User: The target is curlin from Microbulbifer.

Target sequence: MTAIRAAIYYLILMLMPISGAWAGDLDGHDELLSGQGALDLLLQRDDSINGQLAEVSQLGDYNVAEVVQTGQYNQVFLLQDGISNEAVIHQSGDYNYAAISQSGAYNQATAVQNGIDNIALINQVGNGNSANIVQNGDGLFGFVAQFGDNHAVQVVQYD

Starting minibinder sequence: MKLELPKEGFGDSDKEIIENAMMYAMKLLNDPDYEDATIAVEIYPDEDIIIEFESEELEEEEEEE

A model of the two together, with the target as the first chain:
């Protein structure tokens, strides 16, 4: 259950930009349930989306999600697998991409994007973890991965 | 731990830079004990890549006495 699987996913990620095959294939959704869920969601980003997109998948019980999108061409992918996970995604602007994957219990994640072409990814595996990404600017990229219990981190980016 | 790394070593396009920076960060977590860790990657236009890593598992297991 460690980051060793990250090395395996890294090899797959290096091959994907060449093939493009992952963008249209939802049968591999088991990667969305792994500790690499947010990373897999980024790889499925579809740049041909017109307008806004929010996909939310909640597995288990008492998971709570809030998604607010203002502007155009913003995308959200959210996967919560477990119990009492909470996710809040607020996008304001254009072409922002946010992906959150929570696996476990009582994890808390917030992504706030204000601007254009910002990417925020949060991957939480375990219990009671808290992560916040705030992006105010254009072309910003933030990624948080938390493994274990009761970790907290905040990423604030200004351009 | 905080690392500041030049973007040019990670690729020529934004997509390559992001993918390779994430790979580098995940390699830092390749130790089995990192199940209890946090990593953050920040990328800005035209600036170095920032990778922050923190682990609290084992806390100090110091035991010794």
């Amino acid at each position: 259950m460690t980051a060793i699987r990250a090395a395996i996913y890294y090899l797959i990620l290096m091959l994907m930009p060449i093939s493009g095959a992952w963008a249209g294939d939802l049968d591999g959704h088991d990667e969305l349930l792994s500790g690499q869920g947010a990373l897999d969601l980024l790889l499925q980003r579809d740049d041909s989306i017109n307008g806004q997109l929010a996909e939310v998948s909640q597995l288990g019980d008492y998971n709570v999600a809030e998604v607010v999108q203002t502007g155009q061409y913003n995308q959200v992918f959210l996967l919560q697998d477990g119990i009492s996970n909470e996710a809040v995604i607020h996008q304001s602007g254009d072409y922002n991409y946010a992906a959150i994957s929570q696996s476990g219990a009582y994890n808390q994640a917030t992504a706030v994007q204000n601007g254009i072409d910002n990417i925020a990814l949060i991957n939480q595996v375990g219990n009671g973890n808290s992560a916040n990404i705030v992006q105010n600017g254009d072309g910003l990229f933030g990624f948080v991965a938390q493994f274990g219990d009761n970790h907290a981190v905040q990423v604030v980016q200004y351009d | 731990m905080k690392l500041e790394l030049p973007k040019e070593g990670f690729g020529d396009s934004d997509k390559e830079i992001i993918e390779n920076a994430m790979m580098y960060a995940m390699k830092l977590l390749n130790d089995p004990d990192y199940e209890d860790a946090t990593i953050a990657v920040e990328i800005y236009p035209d600036e170095d890549i920032i990778i922050e890593f923190e682990s609290e598992e084992l806390e100090e297991e110091e035991e010794e006495e």

All structures and binding effects discussed here are computed predictions, not measurements.

True or false: the p.Lys15Ile/p.Glu35Leu/p.Asp36Asn/p.Pro45Tyr candidate binds less tightly than the starting binder.

Reply: True, it is predicted to bind less tightly. Originally, binder Lys15, Asp36 and Pro45 rest against target Pro17, Gly148 and Gly139, respectively, while Glu35 grazes target Phe147. The candidate has no reliable bound arrangement, so no single change can be blamed. The starting binder remains the template, the best design so far.

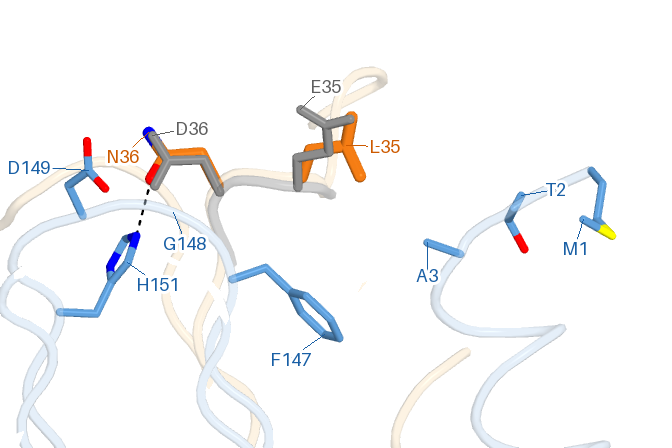
Binder changes p.Asp36Asn/p.Glu35Leu near target Phe147, Gly148 and His151, with old side chains gray, new ones orange and target residues blue. The close-ups each come from a single predicted structure, whose polar contacts are dashed; the text counts only contacts that most of the models share.

User: Does the binder attach better after p.Glu35Gln/p.Asp36Ser/p.Ala37Ser/p.Glu42Asp?

Reply: No, it is predicted to attach less well. Binder Ser37 adds a hydrogen bond to target His151, and the binder shifts, giving its helix new contacts. However, Ser36 loses target Gly148, and the shorter Asp42 only brushes target Val155 and Gln157, where glutamate packs. These losses may outweigh the gains. The template stays.

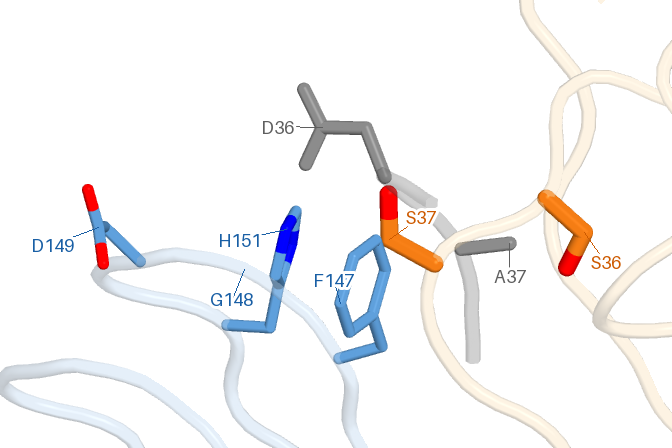
Binder changes p.Ala37Ser/p.Asp36Ser near target Phe147, Gly148 and His151.

User: Is p.Ala40Leu something I'd regret ordering, binding-wise?

Reply: No, it improves predicted binding. Position 40 lies in the binder's second strand, which pairs backbone to backbone with a target strand. Alanine hardly reaches the target, whereas leucine settles against target Val155, probably burying more hydrophobic surface. The binder also shifts, bringing its Met26 onto target Phe147. This becomes the template.

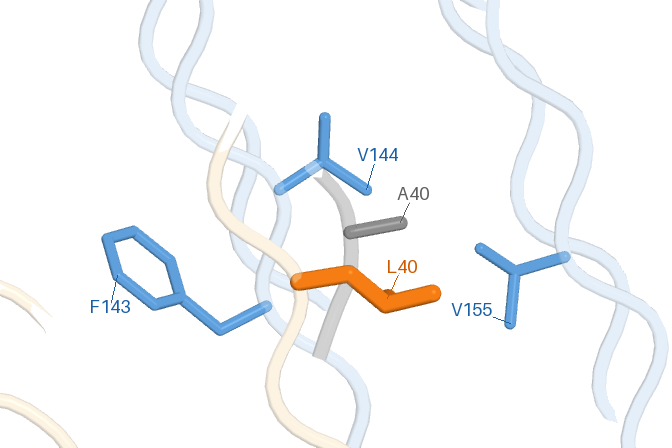
Binder change p.Ala40Leu near target Phe143, Val144 and Val155.

User: True or false: p.Ile18Arg/p.Thr38Gln/p.Glu64Ala/p.Glu65Asn binds less tightly than the template.

Reply: False; it is predicted to bind more tightly. Binder Thr38 simply touches target Gln146. The longer Gln38 hydrogen-bonds to that residue and to the target's Ala152 backbone, and lies against target His151 and Val153. In the binder helix, Arg18 keeps target Phe141 and trades Leu42 for Ile119, though it nears the like charge of target Arg45. The tail changes make no lasting contact. Gln38 plausibly helps, but its share is not isolated. All four changes carry forward.

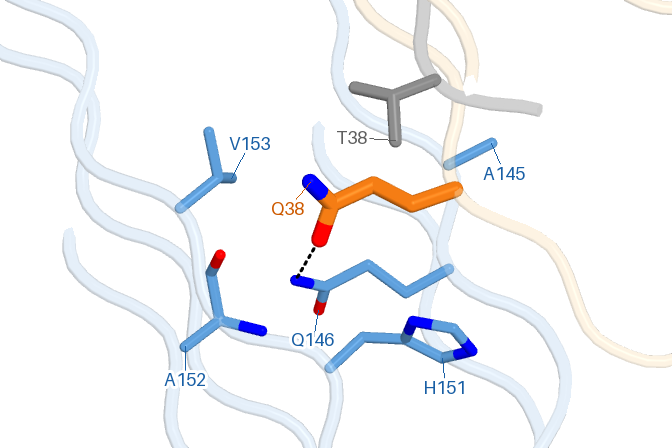
Binder change p.Thr38Gln near target Gln146, His151, Ala152 and Val153.

User: Does p.Gln38Phe make the binder attach better?

Reply: No, modelled attachment is weaker. Phenylalanine still meets target Gln146 and Val153, but loses target His151 and cannot make glutamine's hydrogen bonds. This suggests the site rewards a polar amide over hydrophobic bulk. The template keeps Gln38.

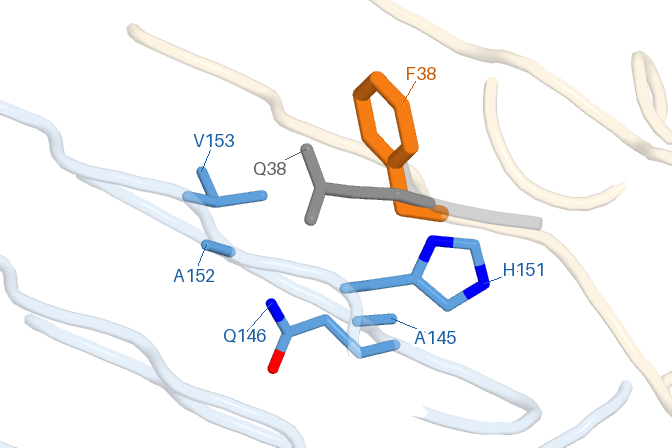
Binder change p.Gln38Phe near target Gln146, Ala152 and Val153.

User: Would I regret ordering p.Tyr24Glu/p.Asp36Gly/p.Ala37Phe?

Reply: No, computed binding improves. Binder Phe37 keeps the backbone bond to target Phe147 and adds packing against target His151, while Gly36 gives up aspartate's hydrogen bond to that histidine. Helix position 24 has no stable contact either way. Elsewhere, binder Asn30 gains a hydrogen bond to the target's Leu33 backbone. The new ring may contribute, but the changes arrive together, and all enter the template.

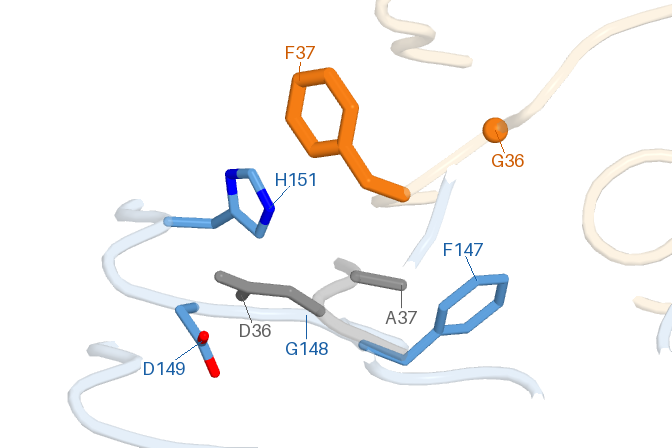
Binder changes p.Ala37Phe/p.Asp36Gly near target Phe147 and His151.

User: True or false: p.Glu62Ile binds less tightly than the template.

Reply: True, predicted binding weakens. Neither side chain in this binder tail position holds onto the target, so local contacts don't explain the result. Farther away, binder Phe37 and Gln38 gain contacts, while the helix's Met23, Met26 and Leu29 lose target Leu39, Ala38 and Phe147, respectively. The template keeps Glu62.

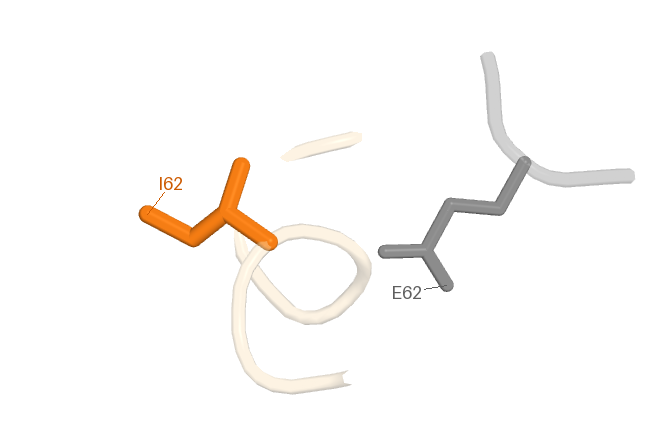
Binder change p.Glu62Ile, with the old binder overlaid on the new pose and no target residue close enough to draw.

User: Is attachment better after p.Gln38Tyr/p.Ile39Phe/p.Glu42Phe?

Reply: No, it is predicted to be far worse. In the template, Gln38 hydrogen-bonds to target Gln146, Ile39 pairs with target Ala145, and Glu42 lies against target Val155. With aromatics at these positions, the binder cannot be placed with confidence. Crowding along the paired strand is one possible cause. None is kept.

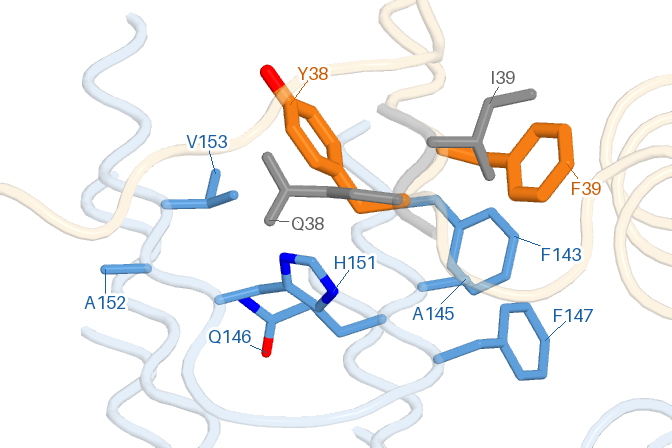
Binder changes p.Gln38Tyr/p.Ile39Phe near target Phe143, Ala145, Gln146 and Val153.

User: Is p.Asn30Met/p.Val41Leu an order I'd regret?

Reply: Probably; predicted binding gets much worse. In a binder loop, Met30 loses asparagine's hydrogen bond to the target's Leu33 backbone and merely skims target Ile8. Binder Leu41 retains valine's contacts with target Phe141 and Phe143, but the binder shifts, and target His151 meets binder Gln38 instead of Phe37. Either the lost bond or leucine's extra bulk could be responsible. The template stands.

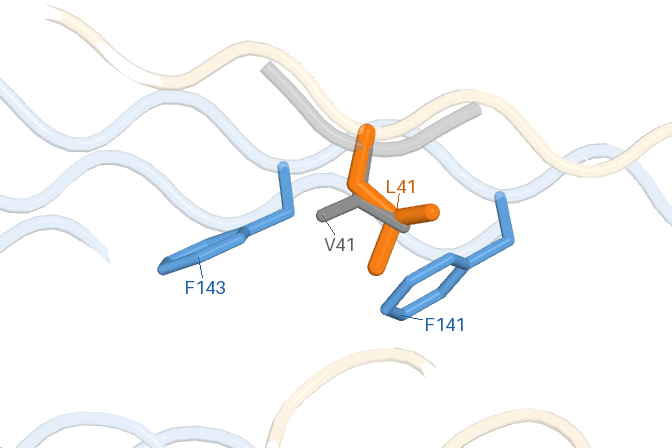
Binder change p.Val41Leu near target Phe141 and Phe143.

User: True or false: p.Glu19Phe/p.Gln38Asn loosens binding.

Reply: True, and the predicted loss is large. Binder position 19 touches target Leu39 with either side chain. Asn38, a carbon shorter than glutamine, keeps target Val153 but loses Gln146, and neighboring binder Phe37 loses its backbone bond to target Phe147. The amide's reach seems to matter, although Phe19 may share the blame. Both changes are dropped.

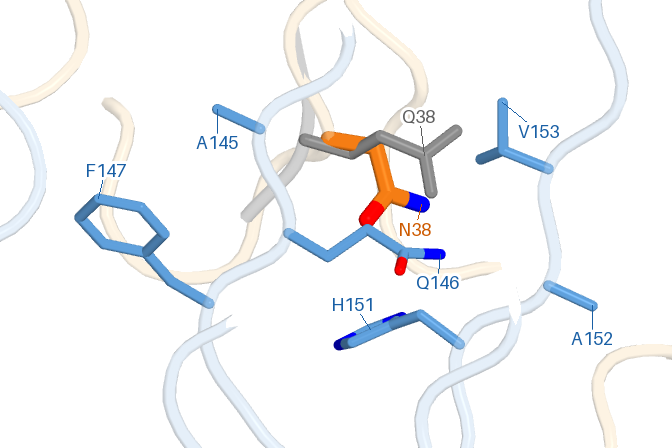
Binder change p.Gln38Asn near target Gln146, Phe147 and Val153.

User: Does the binder attach better with p.Met22Asp/p.Met23Tyr/p.Gln38Phe/p.Ile43Tyr?

Reply: No, it is expected to attach far less well. The template's Met22 nestles among target Ala38, Leu42, Leu121, Phe141 and Phe143, a hydrophobic patch likely to disfavor charged aspartate. Binder Met23 and Ile43 also touch the target, and Phe38 is already unfavorable alone. No dependable complex emerges to separate these effects, and the template is unchanged.

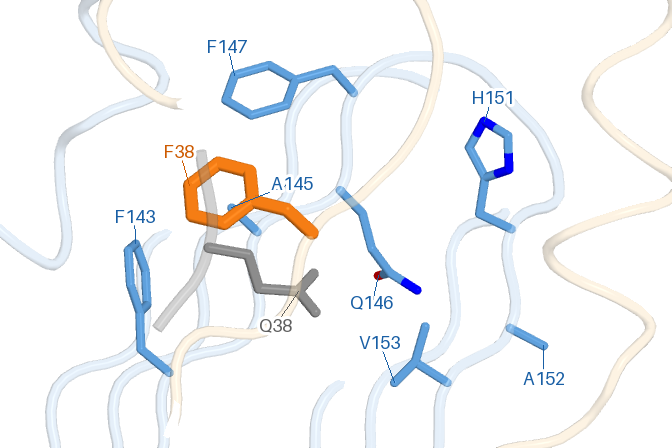
Binder change p.Gln38Phe near target Gln146, His151 and Val153.

User: Would I regret p.Arg18Gln/p.Met23Arg/p.Glu35Ala/p.Glu57Trp?

Reply: Not really; predicted binding is about the same. Binder Gln18 removes the charge near target Arg45 but loses target Ile119. Binder Arg23 keeps target Leu39 and loses Gly35, while the helix gains contacts elsewhere. Binder positions 35 and 57 remain without steady partners. Gains and losses may cancel, and the template stays.

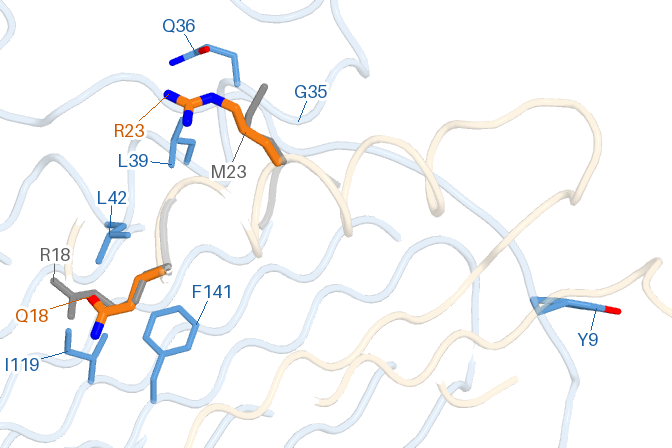
Binder changes p.Arg18Gln/p.Met23Arg near target Gly35, Leu39, Ile119 and Phe141.

User: True or false: p.Ile43Tyr alone binds less tightly than the template.

Reply: True, modelled binding is weaker. Tyrosine preserves the strand's backbone bond and packing with target Phe141, and adds a backbone hydrogen bond to target Gln157. However, binder Met22 loses Phe141 and picks up target Leu39, so the larger ring may disturb neighboring packing. The template keeps Ile43.

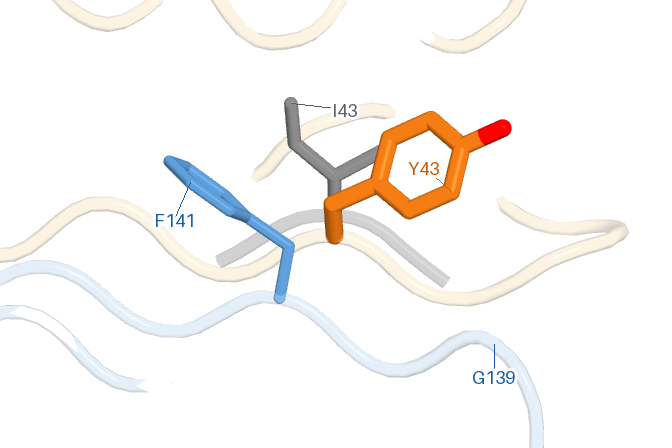
Binder change p.Ile43Tyr near target Gly139 and Phe141.

User: Does p.Phe37Met improve attachment?

Reply: No, predicted attachment is far weaker. The backbone bond to target Phe147 survives, but flexible methionine fails to reproduce the ring's contact with target His151. Engaging that histidine may help secure this end of the binder strand. The change is discarded.

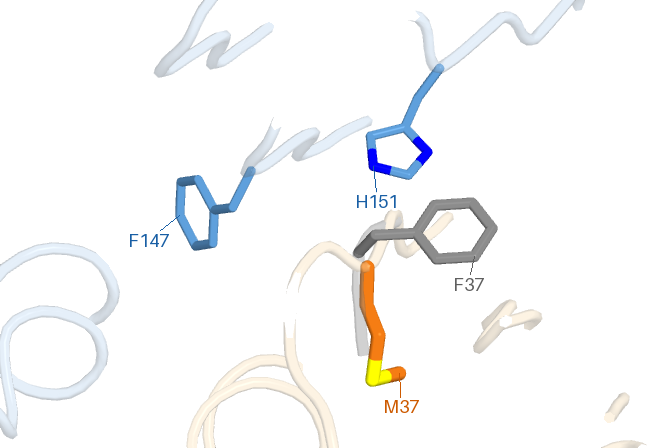
Binder change p.Phe37Met near target Phe147 and His151.

User: Is p.Phe37Lys something I'd regret ordering?

Reply: Probably; computed binding gets worse, though less sharply than with methionine. Lysine keeps both the backbone bond to target Phe147 and contact with target His151, which also gains a hydrogen bond from binder Glu54. The contacts alone don't explain the decline. The template stays.

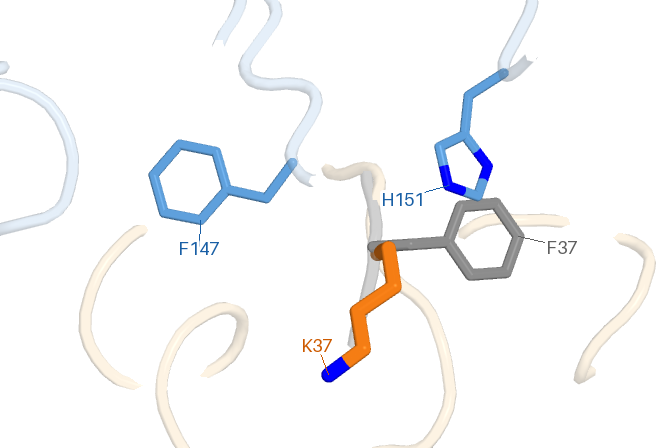
Binder change p.Phe37Lys near target Phe147 and His151.

User: True or false: p.Phe37Gly/p.Leu40Val binds less tightly than the template.

Reply: False; it is predicted to bind more tightly. Binder Gly37 still pairs with target Phe147 and replaces ring packing with a hydrogen bond from its backbone to target His151. Binder Val40, whose branched shape suits strands, touches target Val153 as well as Val155. Binder Asn30 loses its bond to target Leu33, evidently a tolerable loss here. Neither change is isolated, and both enter the template.

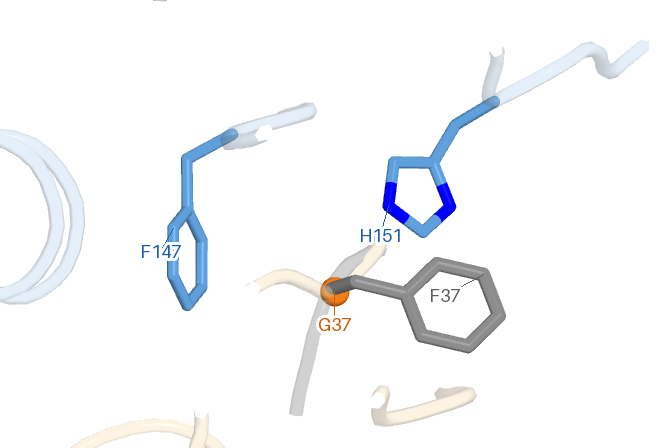
Binder change p.Phe37Gly near target Phe147 and His151.

User: Does the binder attach better after p.Met22Tyr/p.Ile39Tyr/p.Tyr44Val?

Reply: No, it is predicted to attach much less well. Binder Tyr22 gains target Leu39 but loses Ala38, Leu42 and Phe143. Binder Tyr39 keeps its backbone pairing but also loses target Phe143, and Val44 no longer reaches target Gln157. The binder shifts, and its Met23 and Met26 leave target Gly35. Rigid rings may fit this hydrophobic patch poorly. The template stays.

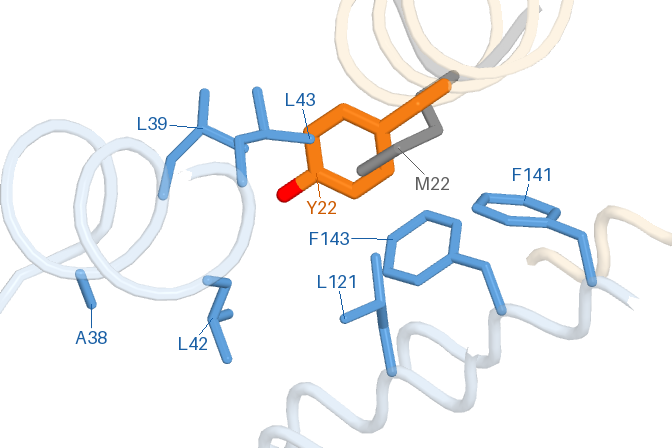
Binder change p.Met22Tyr near target Ala38, Leu39, Leu42, Leu121, Phe141 and Phe143.

User: Which design is best overall?

Reply: The current template, predicted to bind far better than the start. It carries p.Ile18Arg/p.Tyr24Glu/p.Asp36Gly/p.Ala37Gly/p.Thr38Gln/p.Ala40Val/p.Glu64Ala/p.Glu65Asn.

Its sequence: MKLELPKEGFGDSDKEIRENAMMEAMKLLNDPDYEGGQIVVEIYPDEDIIIEFESEELEEEEEAN

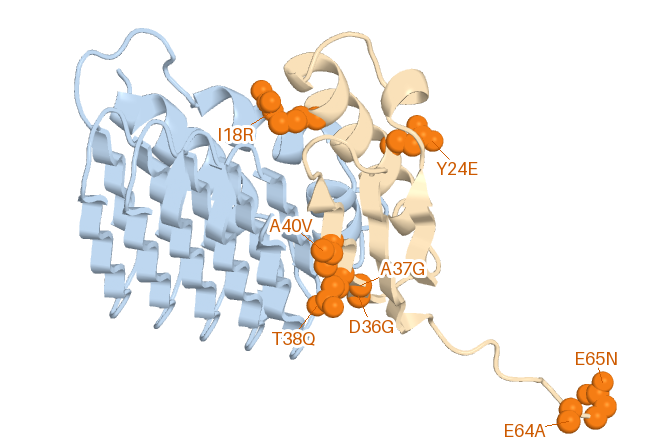
The whole final complex, with the target pale blue, the binder pale orange and side chains that differ from the start as orange spheres.

User: What does this target want from a binder?

Reply: The predictions favor a binder strand whose positions 37, 39, 41 and 43 pair with the backbone of target Phe147, Ala145, Phe143 and Phe141. Along it, they favor glutamine at 38 to reach target Gln146, valine or leucine at 40 against target Val155, and retaining the branched Ile39, Val41 and Ile43. Binder position 37 does best engaging target His151, through phenylalanine or, alongside Val40, a glycine backbone, though contact alone is no guarantee.

They also favor a binder helix that lays Met22 and Met26 between the target's helical residues and its hydrophobic strand face, with binder Tyr44 covering target Leu140 and Gln157 from a loop.

They disfavor binder Phe38, Tyr43, Met37, Lys37 and Ile62 individually. With less certainty, because the changes come in groups, they argue against shortening binder Gln38 or Glu42, putting aromatics at 39, or replacing Met22 with a charge or a ring.